# Side-chain requirements for a minibinder against a DUF302 protein

The site considered here, on a bacterial DUF302 domain-containing protein, posed a problem of mixed chemistry. Aromatic and aliphatic side chains from its strands and helices lay among lysines and glutamates, so a binder had to cover nonpolar surface while accommodating charges that are costly to remove from water. All structures and binding effects described here came from a structure prediction model and are, presumably, reasonable guesses rather than measurements.

Target sequence: MDLKYEVKTDKPFMTAVEDLKKTLSNNSFGVLWELDFKDKLAEKGLDFQGHFKVLEVCNPKQAKEVLEIQVEVGYFLPCKVVVYEKENSVYMGMLRPTSLIGMLKEEKLLSIAEQVEEVIKKALDEAI

Starting binder, 63 residues in three helices: SKEEEIIAFLSVIDFLKRVLDDDDADDEKTIELLKKFVKILKNNPDPFDAAKEFYKELIKALQ

Structure prediction before any mutation:
């Protein structure tokens, strides 16, 4: 079982990020936080010319549900999505919620993680 | 192991959030770690491969 789900797109980097935010929103996942490596490393005086962005994404209803089952899941939330460029192609991917929750061995959580994973996969596929 | 790779990825993301998303002045040790991370990304920008490699540097810094 792969740790991640990742897709490739021919879109320019910023277009891919914008389209992914839209497909996530259309599937009830908001972006709570984002980190752009070039901008933030430049603020620290470090030069990085690559395209690399981390998004933390959340569906509040599902987050509430998992935290009510086991509050320790909060250490793993929100879901992590990465968009980056490699060799002139843009990749978009996530750490699979099922891989993460599988470490906790709670069947109720695994069922929810499967649902979350399917929805984020759909959003990633739609943003290609 | 799969669990180690997940922990490495999450730990690196948490580190980056803490050190890159604030305005506080960083100490020399943190800047040196960020320089190592930049070198790793320039060599292989795959975020999971980069995190796995950088996590080794984070663990050394804690010892």
């Amino acid at each position: 079982m792969d740790l991640k789900y990742e897709v490739k797109t021919d879109k320019p980097f910023m277009t891919a990020v914008e389209d992914l935010k839209k497909t996530l929103s259309n599937n009830s996942f908001g972006v709570l936080w984002e980190l752009d490596f070039k901008d933030k490393l430049a603020e620290k005086g470090l030069d990085f010319q690559g395209h690399f962005k981390v998004l933390e994404v959340c569906n509040p209803k599902q987050a509430k549900e998992v935290l009510e089952i086991q509050v320790e899941v909060g250490y793993f939330l929100p879901c992590k999505v990465v968009v980056y460029e490699k060799e002139n192609s843009v990749y978009m991917g996530m750490l699979r919620p099922t891989s993460l929750i599988g470490m906790l061995k709670e069947e109720k959580l695994l069922s929810i993680a499967e649902q979350v994973e399917e929805v984020i996969k759909k959003a990633l596929d739609e943003a290609i | 192991s799969k669990e180690e790779e997940i922990i490495a990825f999450l730990s690196v993301i948490d580190f980056l959030k803490r050190v890159l998303d604030d305005d506080d002045a960083d100490d020399e040790k943190t800047i040196e770690l960020l320089k190592k991370f930049v070198k790793i990304l320039k060599n292989n920008p795959d975020p999971f491969d980069a995190a796995k490699e950088f996590y080794k540097e984070l663990i050394k810094a804690l010892q």

Each variant was made from, and compared with, the best design so far, called the incumbent. Target residues are identified as such; all others belong to the binder.

1. Leu16→Tyr altered a first-helix residue that rested against target Phe37. The variant was predicted to bind about as well as the starting design, which remained the incumbent. Tyrosine kept that contact and reached target Leu35, suggesting that there was room for a ring but little to gain from it.

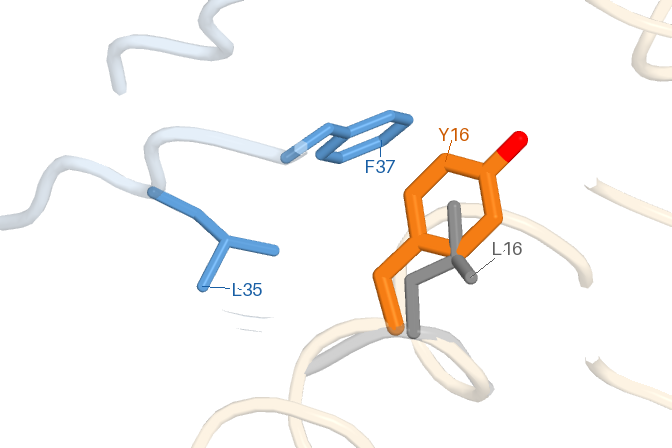
Leu16→Tyr beside target Leu35 and Phe37, with the old side chain gray, the new one orange and target residues blue. Each close-up shows one of several predicted models, with close polar atoms joined by dashes; the discussion ignores those that don't recur across predictions.

2. Phe9→Leu was paired with Asp46→Ser. Phe9, in the first helix, lay against target Lys80, Val82 and Leu95, while the loop residue Asp46 formed a salt bridge with target Lys4 near target Glu6. Predicted binding was far worse. Leu9 retained only target Leu95, serine made little contact, and Ile6 and Leu10 also lost packing. Either the missing ring or the missing charge could have been responsible.

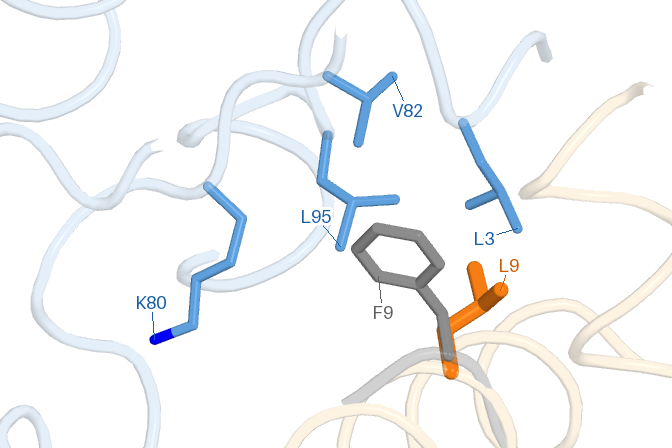
Phe9→Leu with target Leu3, Lys80, Val82 and Leu95.

3. Asp26→Glu and Asp46→Phe changed loop residues that formed salt bridges with target Lys44 and Lys4, respectively. By the model, this variant was less likely to bind. Glu26 preserved its bridge, whereas Phe46 only grazed the target and Pro47 lost contact with target Val82. Position 46 was therefore the likelier source of the penalty, although it was not tested alone.

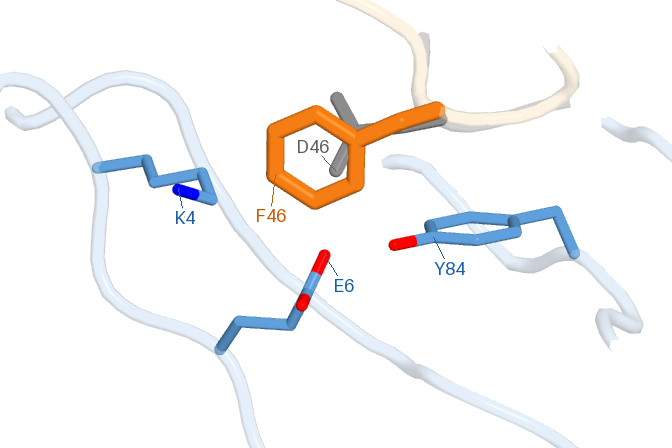
Asp46→Phe with target Lys4, Glu6 and Tyr84.

4. Asp21→Phe came with Lys42→Glu. Asp21, ending the first helix, hydrogen-bonded to target Trp33 and paired with target Lys40; Lys42, in the second helix, scarcely reached target Asp47. The variant was predicted to bind better and became the incumbent. Phe21 lay against target Trp33, Leu35 and Lys40, and Glu42 met target Phe48. The added packing plausibly outweighed the lost polar bonds, but neither mutation could be credited separately.

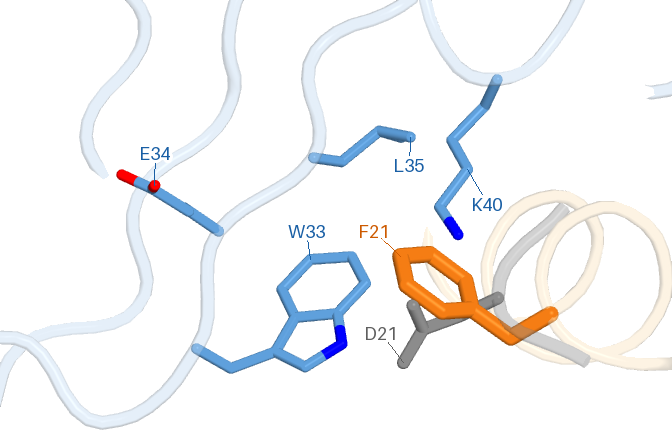
Asp21→Phe with target Trp33, Glu34, Leu35 and Lys40.

5. Phe9→Asn replaced the ring lying on target Lys80, Val82 and Leu95, and Leu34→Phe enlarged a second-helix residue touching target Leu41 and Leu46. The model judged binding far less likely and could not place the binder reliably. A polar amide on nonpolar strand surface, crowding at position 34, or both may have been the cause.

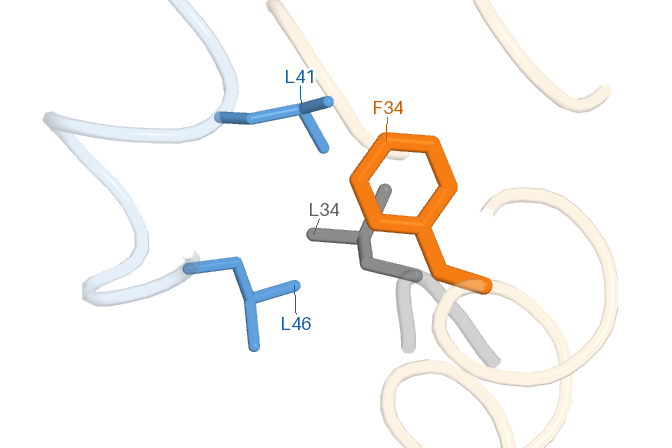
Leu34→Phe with target Leu41 and Leu46.

6. Val19→Leu and Ala25→Trp both lay near target Lys44, which hydrogen-bonded to the Val19 backbone and brushed Ala25. This pair was predicted to bind worse. The hydrogen bond disappeared, and tryptophan found no lasting partner. The larger side chains may have disturbed the junction of helix and loop without covering useful surface.

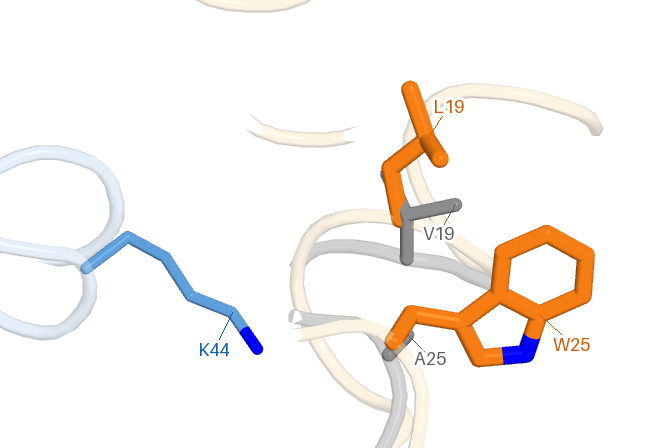
Val19→Leu and Ala25→Trp with target Lys44.

7. Glu3→Val and Lys17→Leu removed charges from the first helix. Glu3 had skimmed target Met103, while Lys17 lay along target Trp33 and formed a salt bridge with target Glu56. The prediction was for far worse binding. Val3 packed against target Met103 and Leu17 still met target Trp33, but the bridge was gone and Phe9 lost target Lys80 and Val82. Leaving the target's carboxylate unpaired probably contributed.

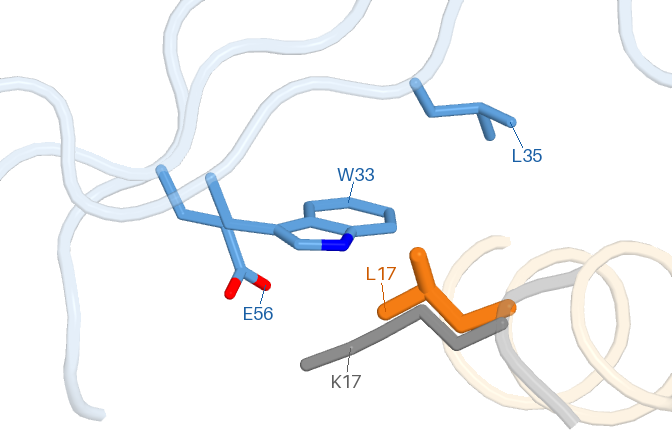
Lys17→Leu with target Trp33, Leu35 and Glu56.

8. Glu32→Asp and Lys56→Pro changed residues in the second and third helices, neither in sustained contact with the target. By the model, the variant was more likely to bind, and both mutations were carried forward. Neither new residue engaged the target, although hydrogen bonds appeared between the Ala25 backbone and target Lys44, and between Glu42 and the backbone of target Gln49. Asp26 lost its salt bridge. Proline usually destabilizes helices, and the contacts offered no direct explanation for the gain.

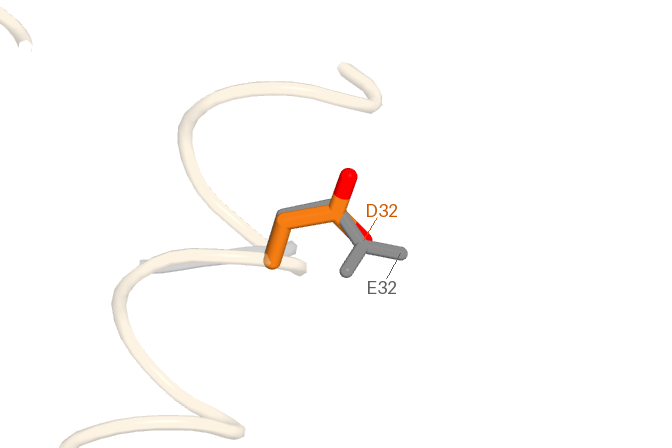
Glu32→Asp, with no target residue near enough to be drawn.

9. Glu5→Ile altered a neighbor of target Leu3, and Leu20→Trp a residue seated among target Leu35, Phe37 and Lys40. Binding was predicted to be worse. Ile5 kept its contact, but Trp20 lost target Phe37, and the adjacent Phe21 lost target Leu35 and Lys40. The indole may have been too bulky, though an effect of Ile5 could not be excluded.

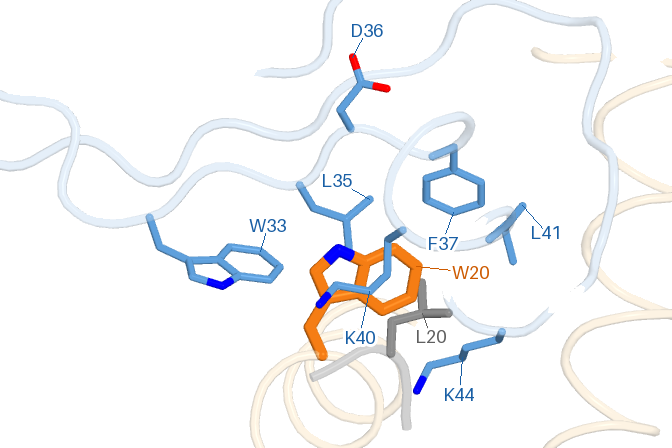
Leu20→Trp amid target Trp33, Leu35, Phe37, Lys40 and Lys44.

10. Lys2→Ala shortened a side chain touching target Leu3, while Lys17→Leu replaced the partner of target Trp33 and Glu56. The model rated this variant less likely to bind. Ala2 made only glancing contact, and Leu17 lay against target Leu35 and Glu56 without offsetting the latter's charge. Both variants carrying Leu17 had thus fared poorly, which implicated the salt bridge without isolating it.

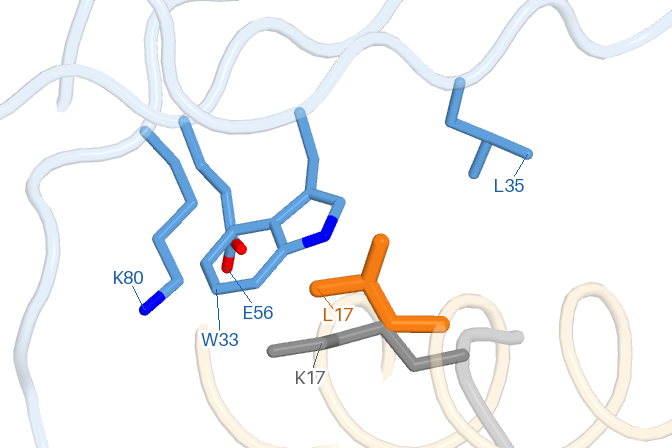
Lys17→Leu with target Trp33, Leu35, Glu56 and Lys80.

11. Leu10→Lys and Phe37→Asp introduced charges where Leu10 had touched target Phe76, Lys80 and Leu95, and where the binder's Phe37 had met the target's own Phe37. The variant was predicted to bind far worse, and no dependable arrangement of the complex emerged. Burying either charge against nonpolar surface would presumably have been costly.

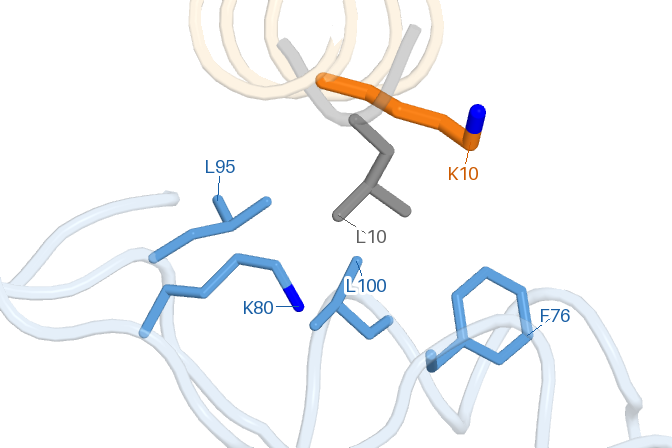
Leu10→Lys with target Phe76, Lys80, Leu95 and Leu100.

12. Phe21→Trp enlarged the ring on target Trp33, Leu35 and Lys40, and Phe37→Asp replaced the ring facing target Phe37. Binding was far less likely by the model, which left the binder's position uncertain. Asp37, shared with the preceding variant, was the natural suspect, so little could be concluded about Trp21.

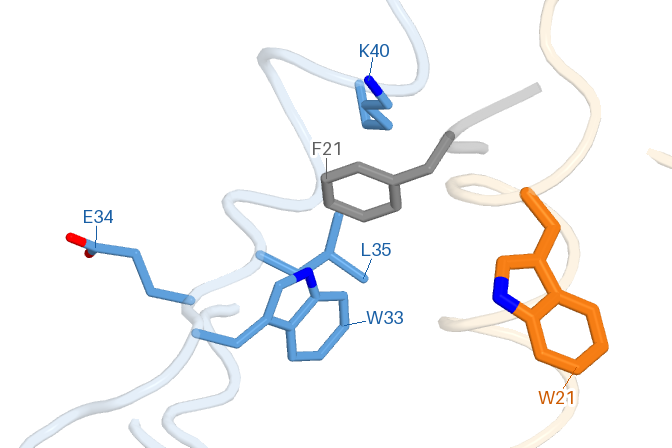
Phe21→Trp with target Trp33, Glu34, Leu35 and Lys40.

13. Phe9→Lys and Leu34→Tyr revisited the ring on target Lys80, Val82 and Leu95 and the leucine on target Leu41 and Leu46. The result was far worse predicted binding, with no trustworthy geometry to inspect. A lysine could have suffered both burial and repulsion from target Lys80. Every replacement of Phe9 had coincided with a large loss, though always alongside another mutation.

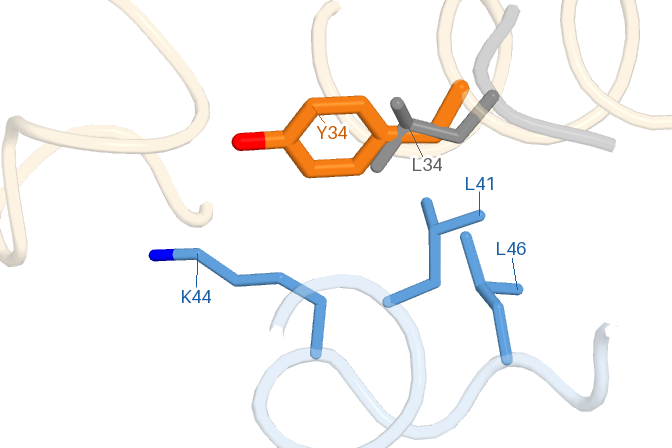
Leu34→Tyr with target Leu41, Lys44 and Leu46.

14. Leu20→Gln was combined with Lys35→Arg. Leu20 had contacted target Leu35, Phe37 and Lys40, and Lys35 had touched target Leu46. Predicted binding was essentially unchanged, and the incumbent stayed. Arg35 kept its contact, while Gln20 hydrogen-bonded to target Trp33 and the backbone of target Glu34, perhaps compensating for lost packing. Phe21 shed the same contacts as with Trp20, so that loss alone did not explain the earlier penalty.

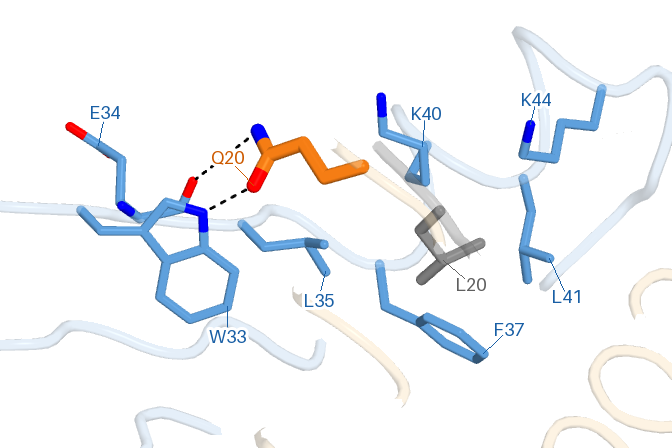
Leu20→Gln amid target Trp33, Glu34, Leu35, Phe37 and Lys40.

15. Lys2→Ile changed only the residue near the start of the first helix that leaned on target Leu3. The variant was predicted to bind better and replaced the incumbent. Isoleucine spread its contacts across target Met1, Asp2 and Leu3. A branched, nonpolar side chain probably covered the target's amino terminus more effectively than a flexible, charged one.

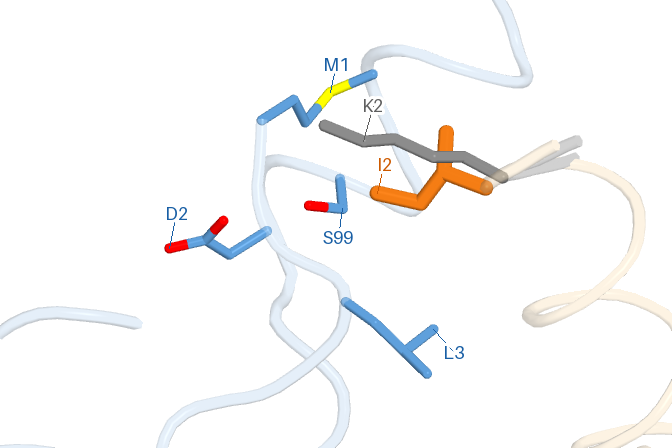
Lys2→Ile with target Met1, Asp2, Leu3 and Ser99.

16. Leu41→Val shortened a second-helix residue nestled among target Phe37, Phe48 and Phe52. By the model, binding became less likely. Valine touched the same rings, but Leu16 lost target Phe37 and Ile31 lost target Leu46. Its shorter reach or weaker preference for helices may have shifted the surrounding fit.

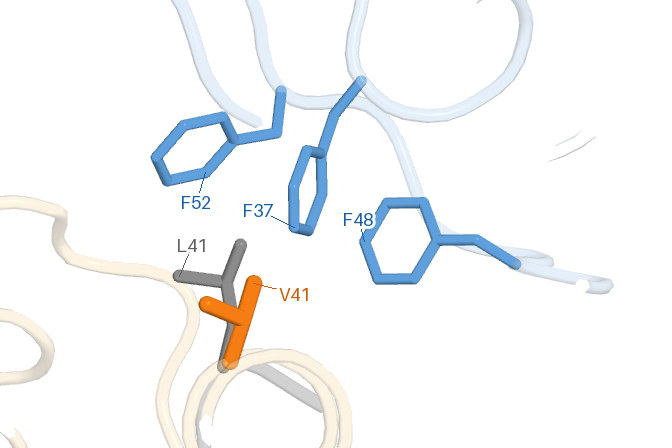
Leu41→Val with target Phe37, Phe48 and Phe52.

17. Ile6→Val trimmed a residue contacting target Leu95, Ser99, Leu100 and Met103, and Asp26→Asn neutralized one that by now only grazed target Lys44. The variant was about as likely to bind as the incumbent, by the model, and was not retained. Val6 kept target Leu95 and Met103, while Asn26 hydrogen-bonded to target Lys44. The effects may have been small or may have cancelled.

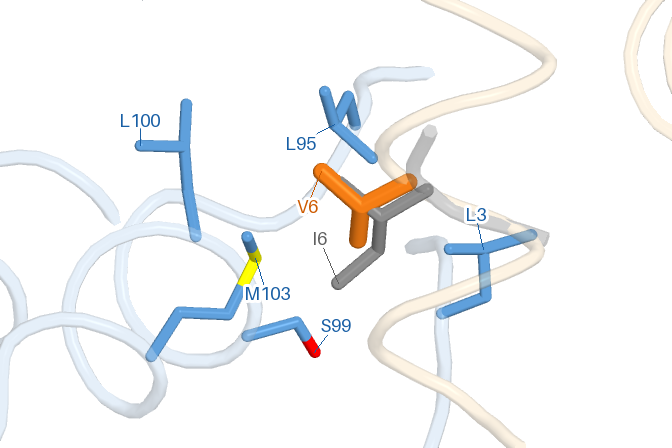
Ile6→Val with target Leu3, Leu95, Ser99, Leu100 and Met103.

18. Leu16→Lys replaced a side chain that lay against target Leu35 and Phe37. This single mutation was predicted to make binding far worse. Lysine sat against target Phe37 and Phe52, while Lys17 left target Trp33 and approached the like charge of target Lys80. Since the bulkier tyrosine had been tolerated earlier, burial of a charge was a likelier cause than size.

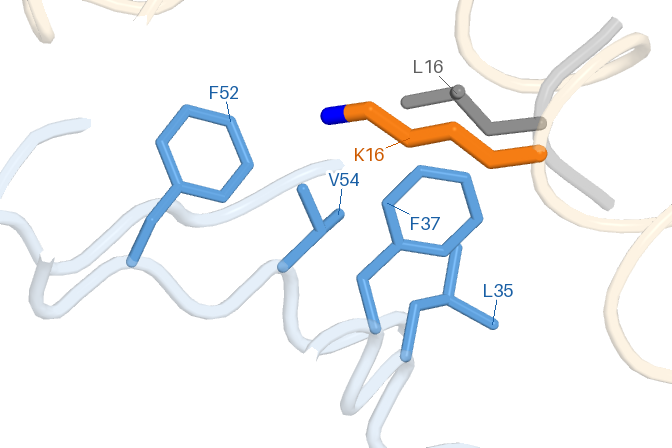
Leu16→Lys with target Leu35, Phe37, Phe52 and Val54.

The best design overall was variant 15, which carried Lys2→Ile, Asp21→Phe, Glu32→Asp, Lys42→Glu and Lys56→Pro. It was predicted to bind far better than the starting design, and its interface was modelled with confidence.

Final sequence: SIEEEIIAFLSVIDFLKRVLFDDDADDEKTIDLLKKFVKILENNPDPFDAAKEFYPELIKALQ

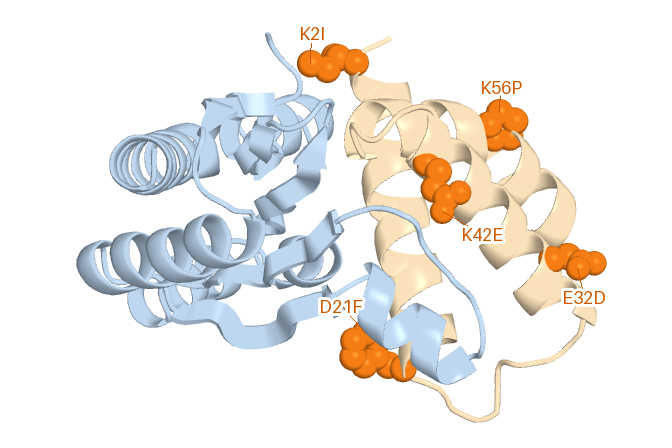
The final complex, with the target pale blue, the binder pale orange and side chains that differ from the start as orange spheres.

Taken together, the predictions favored a nonpolar core: an aromatic ring at binder position 9 over target Val82 and Leu95, leucine at 10, an uncharged hydrophobic residue at 16, and Phe37 and Leu41 against the target's aromatic surface. At the margins they favored isoleucine at 2 against the target's amino terminus, and Phe21 beside target Trp33, introduced together with Glu42. Charges appeared useful where they had partners, Lys17 with target Glu56 and Asp46 with target Lys4, although the bridge from Asp26 seemed dispensable. Only positions 2, 16 and 41 were tested singly, so the other preferences rested on paired mutations, including the unexplained benefit of Asp32 with Pro56. The predictions argued against placing charges in the core, shrinking the side chains at 9 or 41, removing the charges at 17 or 46, and adding bulk around positions 19, 20 and 25.